# Shaping a minibinder for a response regulator

A lone tyrosine marks this site, on a helix where leucines and alanines mingle with charged side chains. The protein that carries it is a response regulator transcription factor from Oxalobacteraceae, and its partner here is a 76-residue minibinder. All structures are predicted, and every outcome is computed from them rather than measured.

Target sequence: MKKIRVLITDDHELFRRALRYLLEADPAIDVIGEASSGQEACDMAKERLAQVVCVDWRMAKMDGIETIQRLITVMPQIKIIALSAGFEHGTEAKMLAAGADIYINKEDVSGKLLPAIHAFFPRRKLVDGVAPHSGVADI

Starting binder: MSKEELIEKLKKLYDELTKKHPGNPGLRVFLKAFIQRIINEGKVPGIDEFYKELAKAGIGDDVKEFFELLKELAEQ

Co-folded model of the target and the binder:
């Protein structure tokens, strides 16, 4: 069974419970841990071989930018989904500039989170879409 | 009330609750996750425990109708 190993990082307990609740509804996902700080997230991601980390922007002890940068340093292949409440201007641009693979507003998590995770690990992603069956290849 | 009408009522309550508690983004995501779970699975495991936690936080009266509708949908 090839489950996608997902780590949840947020310092707010109720939000972490909501995220786990949403993710566990998908049998292709294994929630391998919950971190309440950026340091804990980095330690767990490496120890448990996380494939995806959901990183909250507003962690009290280490901000989301620093957490994203550290995760990439210790696990260059990790996929990072940056989350924020969506009320702060410029947050998306900052998190993507820090190296997040995608930004999701927390308001959109229920509709966008699962598809985003699956998009990182396609079996057949666009290989056929680039296939040489196009007429251009005949030139 | 039909299942679809109950879901629309949940969405209206969600909007009202998130306006009332703008400084609580966790509440917004949590309630939306409940709506999504009831739509996708017809159930919200642990619904009574979540209600009790929100009641302890002092917003039990505010979310009471929302959780009553969730339970009604879960029992259909």

The starting design has no reliably predicted pose. Each variant adds mutations to the baseline, meaning the best design so far, and is compared with it.

## The ends of the binder's second helix

The first variant combines G26W and K32A, and is predicted to be strongly beneficial. A defined complex appears, with the binder's Trp26 against target His12, Leu14 and Phe15, while Ala32 only grazes target Ser110. Tryptophan offers this largely nonpolar patch a broad ring where glycine has no side chain, and alanine removes a long, charged one. Either could matter, and both enter the baseline.

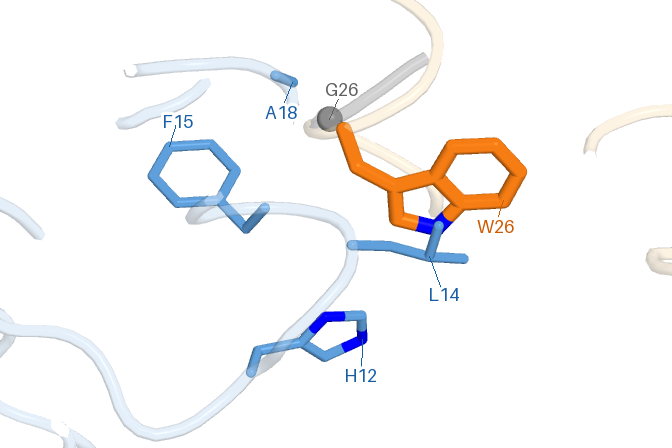
G26W near target His12, Leu14, Phe15 and Ala18, with the old binder laid onto the new pose; close-ups show old side chains in gray, new ones in orange and target residues in blue. Throughout, dashed lines are the polar contacts of just the one model drawn; a bond that most other predictions lack is treated as absent in the text.

With Q36I, the modelled interaction gets stronger. The glutamine only brushes target Leu22, Ala25 and Leu114, whereas isoleucine settles against target Gly135. Glycine leaves its backbone accessible, and a branched hydrocarbon probably covers it at less cost than a polar amide. Ile36 is carried forward.

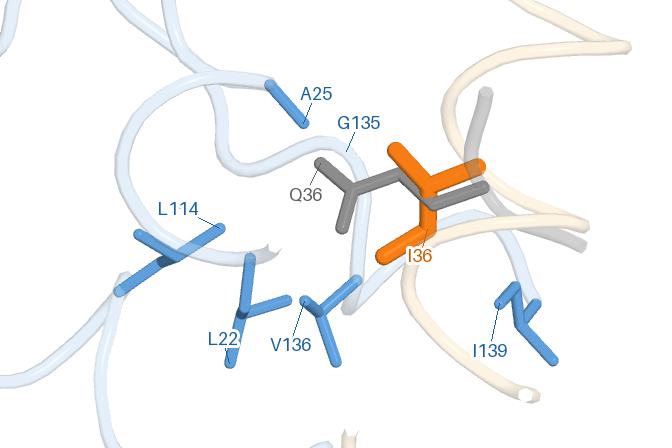
Q36I among target Leu22, Ala25, Leu114, Gly135, Val136 and Ile139.

## Around target Ala18 and Tyr21

P45I, in the loop after the binder's second helix, is disfavored by the calculation. Both residues make a backbone hydrogen bond to target Tyr21, so the contacts do not explain the loss. Proline's ring may help hold the loop in shape, and it stays.

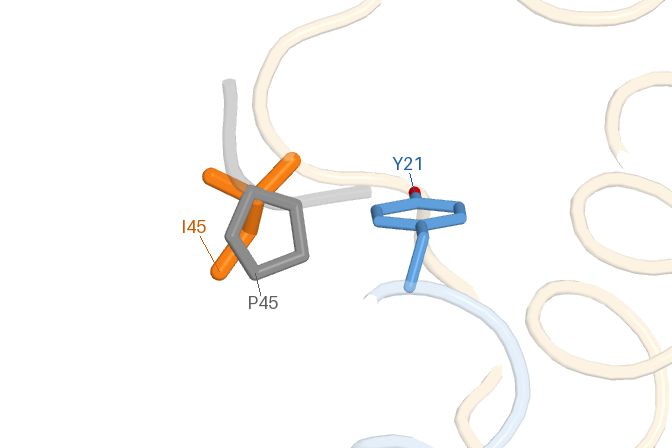
P45I beside target Tyr21.

Pairing V29P with F30M weakens the modelled interaction. The binder's Val29 lies against target Ala18, Leu22 and Val109; proline keeps Val109 but trades the others for Phe15. Binder position 30 moves from target Arg17 and Ala18 to Leu14 and Ala18. Despite new packing from the third helix, the binder loses Pro25's contact with target Phe15 and Arg28's salt bridge to target Glu107. Proline may distort the helix, though methionine could share the blame. Neither is kept.

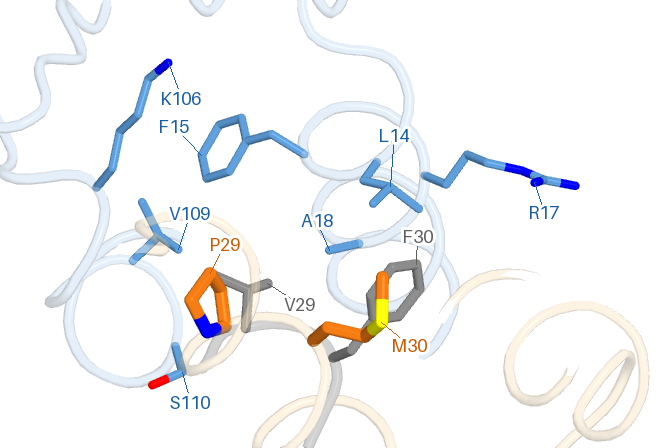
V29P and F30M with target Leu14, Phe15, Arg17, Ala18 and Val109.

I36F together with R37Q is predicted to be strongly deleterious, and no reliable pose remains. In the baseline, binder Ile36 covers target Gly135, while Arg37 lies along target Tyr21, Glu24 and Ala25 and hydrogen-bonds to the backbone of Tyr21 and Glu24. Glutamine lacks arginine's reach and charge, and phenylalanine may be too bulky. The pair is discarded without showing which matters more.

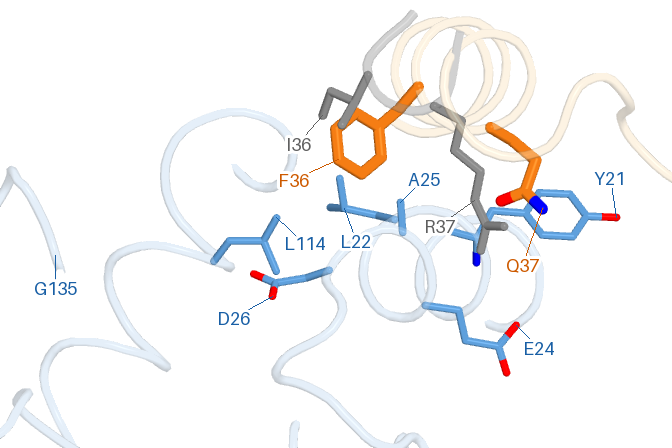
I36F and R37Q near target Tyr21, Glu24, Ala25 and Gly135.

The calculation also heavily disfavors V29S with A33V. The complex becomes too uncertain to assign contacts. Serine puts a hydroxyl where binder Val29 meets the nonpolar target residues Ala18, Leu22 and Val109, and valine adds bulk where binder Ala33 fits against target Tyr21 and Leu22. Either change could upset the fit, and the baseline stands.

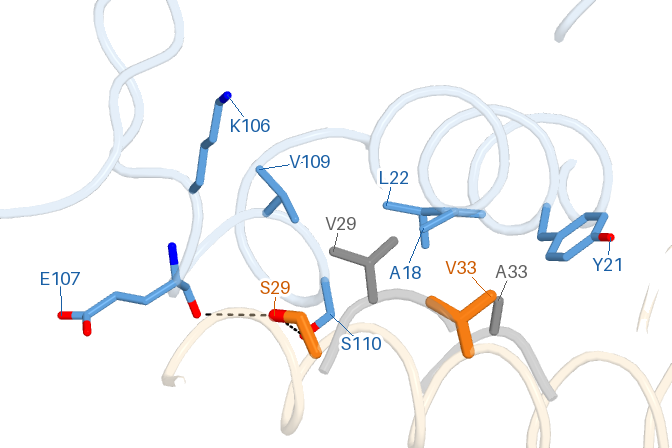
V29S and A33V facing target Ala18, Tyr21, Leu22 and Val109.

On its own, F30Q makes the modelled interaction much weaker. The binder's phenylalanine rests on target Arg17 and Ala18, but with glutamine there is no dependable pose. A flat ring can cover both an alanine methyl and the hydrocarbon stem of an arginine, a job that a flexible, polar amide probably does poorly. Phe30 remains.

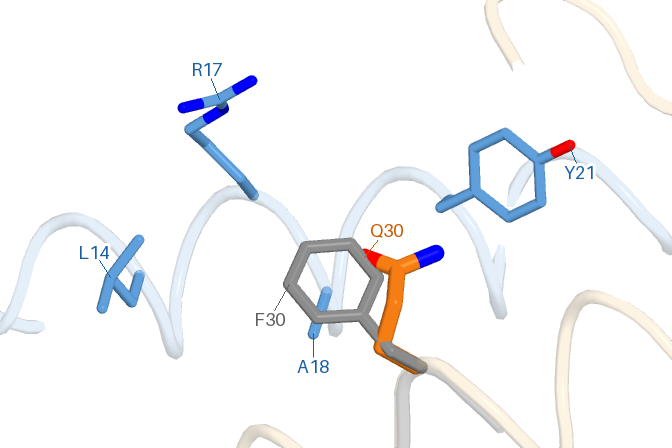
F30Q near target Leu14, Arg17, Ala18 and Tyr21.

## The third helix and target Leu14

E53L and A57E together are predicted to be beneficial. Binder position 53 gives up a salt bridge to target Arg17 and instead packs against target Leu14. Glu57 also reaches Leu14, which the shorter alanine hardly touches, and binder Ala32 gains contact with target Val136. Enclosing the leucine may be worth more than the lost ion pair, since even glutamate has a nonpolar stem to contribute. Both mutations join the baseline, and the credit belongs to the pair.

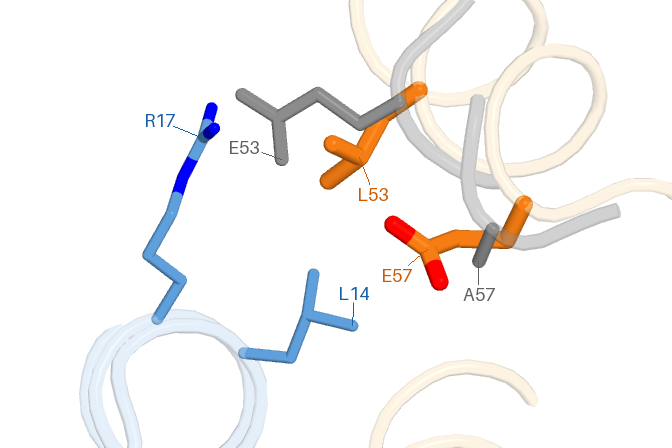
E53L and A57E beside target Leu14 and Arg17.

## The middle of the interface and the target's tail

A variant carrying I36R and P45D is strongly disfavored by the calculation. Binder Arg36 hydrogen-bonds to the backbone of target Ser110 instead of covering Gly135, while Asp45 preserves the backbone bond to target Tyr21. Binder Leu53 gains target Arg17, but the first helix loses its hold on the target's C-terminal tail: Lys11 leaves Ile139, and Tyr14 leaves Val136. A long, charged residue at 36 may unsettle that tail, although the aspartate could also contribute. Both are dropped.

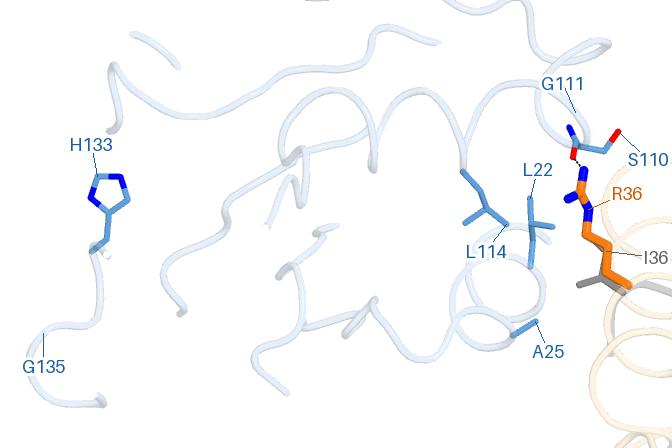
I36R among target Leu22, Ser110, His133 and Gly135.

When A33V is made alone, the modelled interaction becomes far weaker. Valine still touches target Tyr21 and Leu22, and binder Leu53 picks up target Arg17, yet binder Lys11 and Tyr14 again lose the tail. The added methyl groups may wedge the helices apart enough to disturb distant contacts. This mutation could account for much of the earlier loss with V29S, and Ala33 is retained.

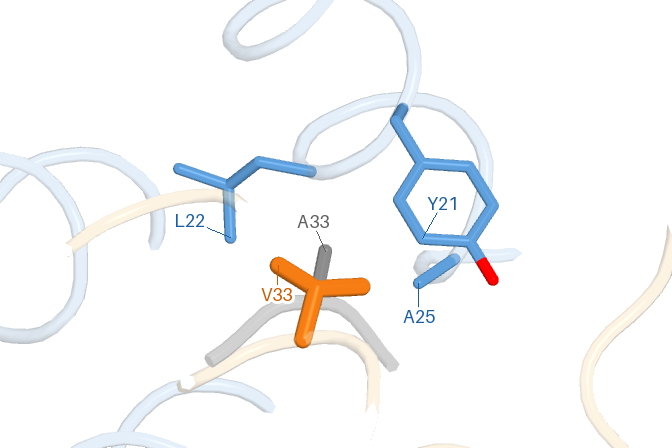
A33V against target Tyr21, Leu22 and Ala25.

F30M with P45D is predicted to be deleterious. Methionine keeps target Ala18 but loses Arg17, and the binder loop's bond to target Tyr21 survives. Binder Phe50 and Leu53 move onto Arg17, and Trp26 reaches target His12. Meanwhile, binder Pro25, Ala32 and Ile39 lose target Phe15, Val136 and Ile139, respectively. Methionine may be an incomplete substitute for the ring, but its effect is not isolated. The baseline is unchanged.

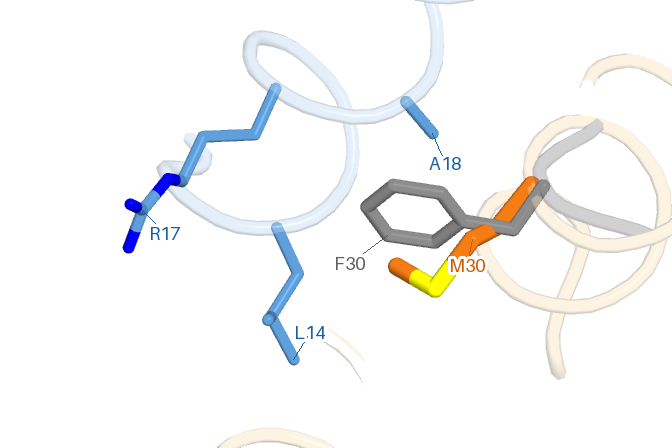
F30M beside target Leu14, Arg17 and Ala18.

## Charged and aromatic contacts along the site

Combining R37K and E49Q weakens the modelled interaction sharply. The binder's Arg37 now forms a salt bridge with target Glu24 and a hydrogen bond to the backbone of Tyr21; lysine keeps only packing against Tyr21 and Ala25. Neutral Gln49 loses the salt bridge to target Arg17, and binder Ile39 slips off target His133. Lysine preserves charge but lacks arginine's flat, multi-donor head, which may matter here. With polar links lost at both positions, neither mutation can be singled out, and neither is adopted.

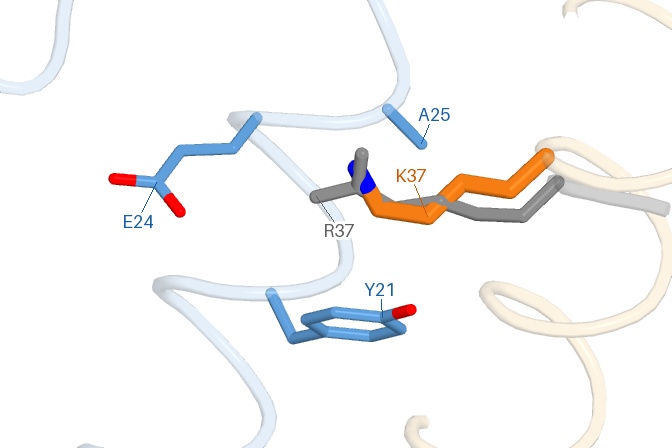
R37K near target Tyr21, Glu24 and Ala25.

V29I plus F50H is predicted to be roughly neutral. Isoleucine retains valine's contacts and adds target Phe15, while histidine rests on target Tyr21 as phenylalanine does. Binder Phe30 and Leu53 gain packing, but binder Ala32 and Ile39 lose tail contacts, and Arg37 loses its backbone bond to Tyr21. These similar shapes may both be tolerated, or their effects may cancel. The baseline keeps Val29 and Phe50.

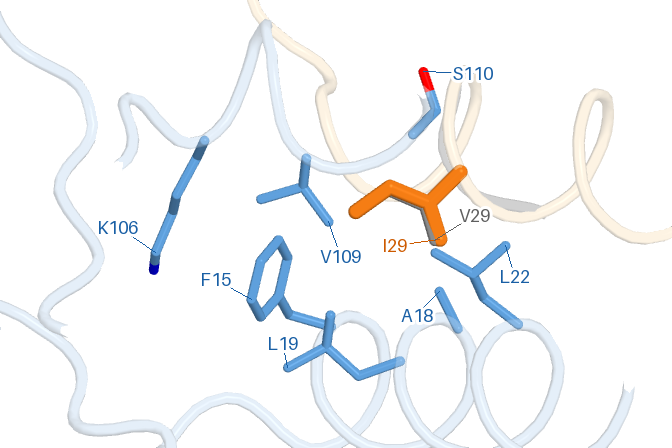
V29I among target Phe15, Ala18, Leu22 and Val109.

## The second helix and its flanking loops

The calculation disfavors G23P with I36L. Binder Gly23 has only a glancing contact with target Glu107, and proline has no steady one. Leu36 touches target His133 as well as Gly135, but binder Tyr14 loses target Val136. Leucine's different branching might shift the tail, or proline might restrict a turn that needs glycine's flexibility. Despite its added contact, the variant is set aside.

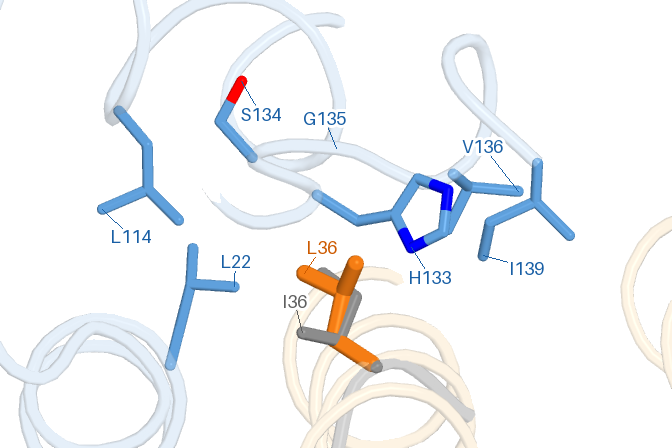
I36L near target His133, Gly135, Val136 and Ile139.

The reversion W26G is predicted to be deleterious. Glycine merely skims target Leu14, Phe15 and Ala18, where tryptophan packs against Leu14 and Phe15. Binder Phe30 and Leu53 gain contacts, while binder Lys11, Tyr14 and Ile36 lose links to the tail. This isolates a contribution from Trp26, plausibly through covering the nonpolar patch, and it stays. A pose survives without it, so the other mutations evidently help too.

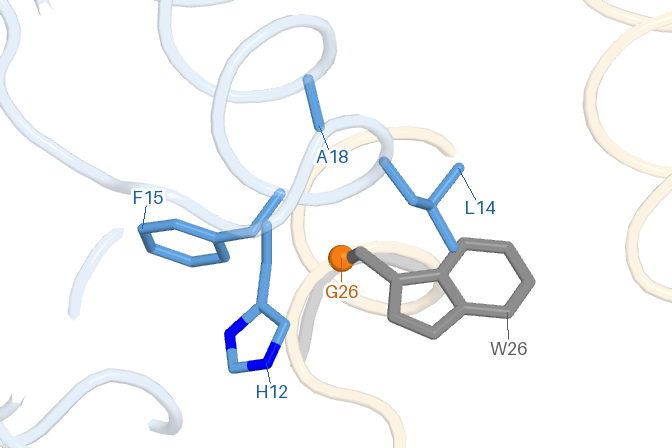
W26G beside target His12, Leu14, Phe15 and Ala18.

R28Y with A33M is strongly disfavored, leaving no trustworthy predicted pose. Tyrosine cannot reproduce binder Arg28's salt bridge to target Glu107, and methionine demands much more room than Ala33 against target Tyr21 and Leu22. Crowding would agree with the valine result, though the lost charge may also count. Neither mutation is carried forward.

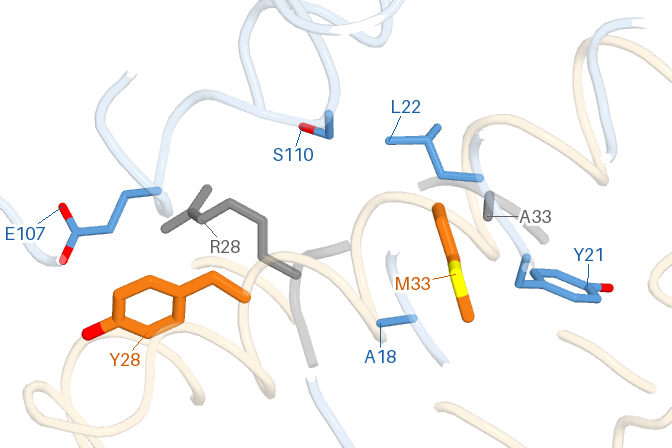
R28Y and A33M near target Tyr21, Leu22 and Glu107.

With P45D alone, the modelled interaction gets weaker. The backbone hydrogen bond to target Tyr21 persists, so the contacts again offer no explanation. Both isoleucine and aspartate fall short here, suggesting that proline's rigidity matters, and Pro45 is kept. Aspartate could explain the loss seen alongside F30M, while the larger loss alongside I36R points to an extra cost from arginine.

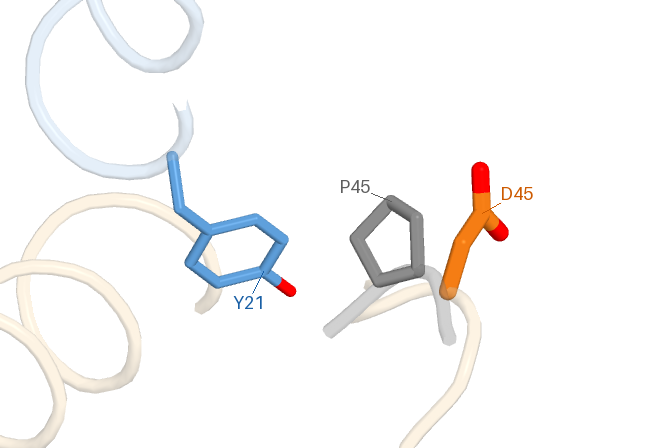
P45D beside target Tyr21.

## What the target asks of a binder

The best design carries G26W, K32A, Q36I, E53L and A57E. It has a confidently modelled interface and is predicted to bind far better than the starting design.

Final binder: MSKEELIEKLKKLYDELTKKHPGNPWLRVFLAAFIIRIINEGKVPGIDEFYKLLAKEGIGDDVKEFFELLKELAEQ

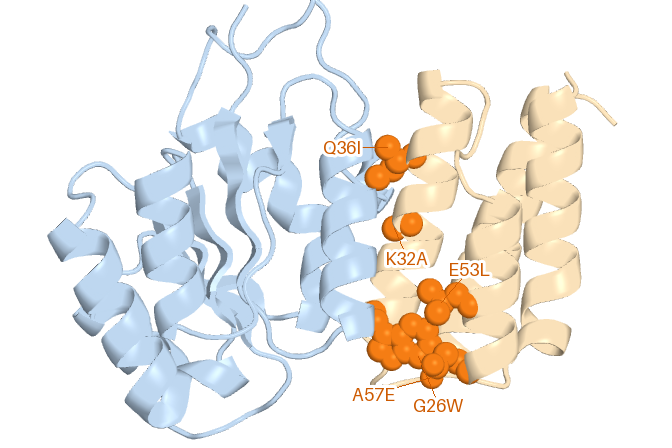
The whole final complex, with the target in pale blue, the binder in pale orange and side chains that differ from the start as orange spheres.

The predictions favor a nonpolar face on the binder's second helix, with each side chain sized to its place. Large rings suit position 26, over target Leu14 and Phe15, and position 30, over target Arg17 and Ala18. Valine, or possibly isoleucine, suits 29. Position 33 needs to stay small against target Tyr21 and Leu22, and isoleucine is the best-supported choice at 36, against target Gly135. Binder Leu53 and Glu57 are favored as a pair around target Leu14, and Pro45 is preferred in the loop beside Tyr21.

Around this core, the favored design pairs binder Arg28 with target Glu107, Arg37 with target Glu24, and Glu49 with target Arg17, although none of these is tested alone. It also holds the target's tail through binder Lys11, Tyr14, Ala32, Ile35 and Ile39, contacts that several disfavored variants partly lose. The calculations argue against enlarging Ala33, stripping the ring from Trp26, making position 30 polar or replacing Pro45, and, less directly, against putting a charge at 36 or giving up those salt bridges.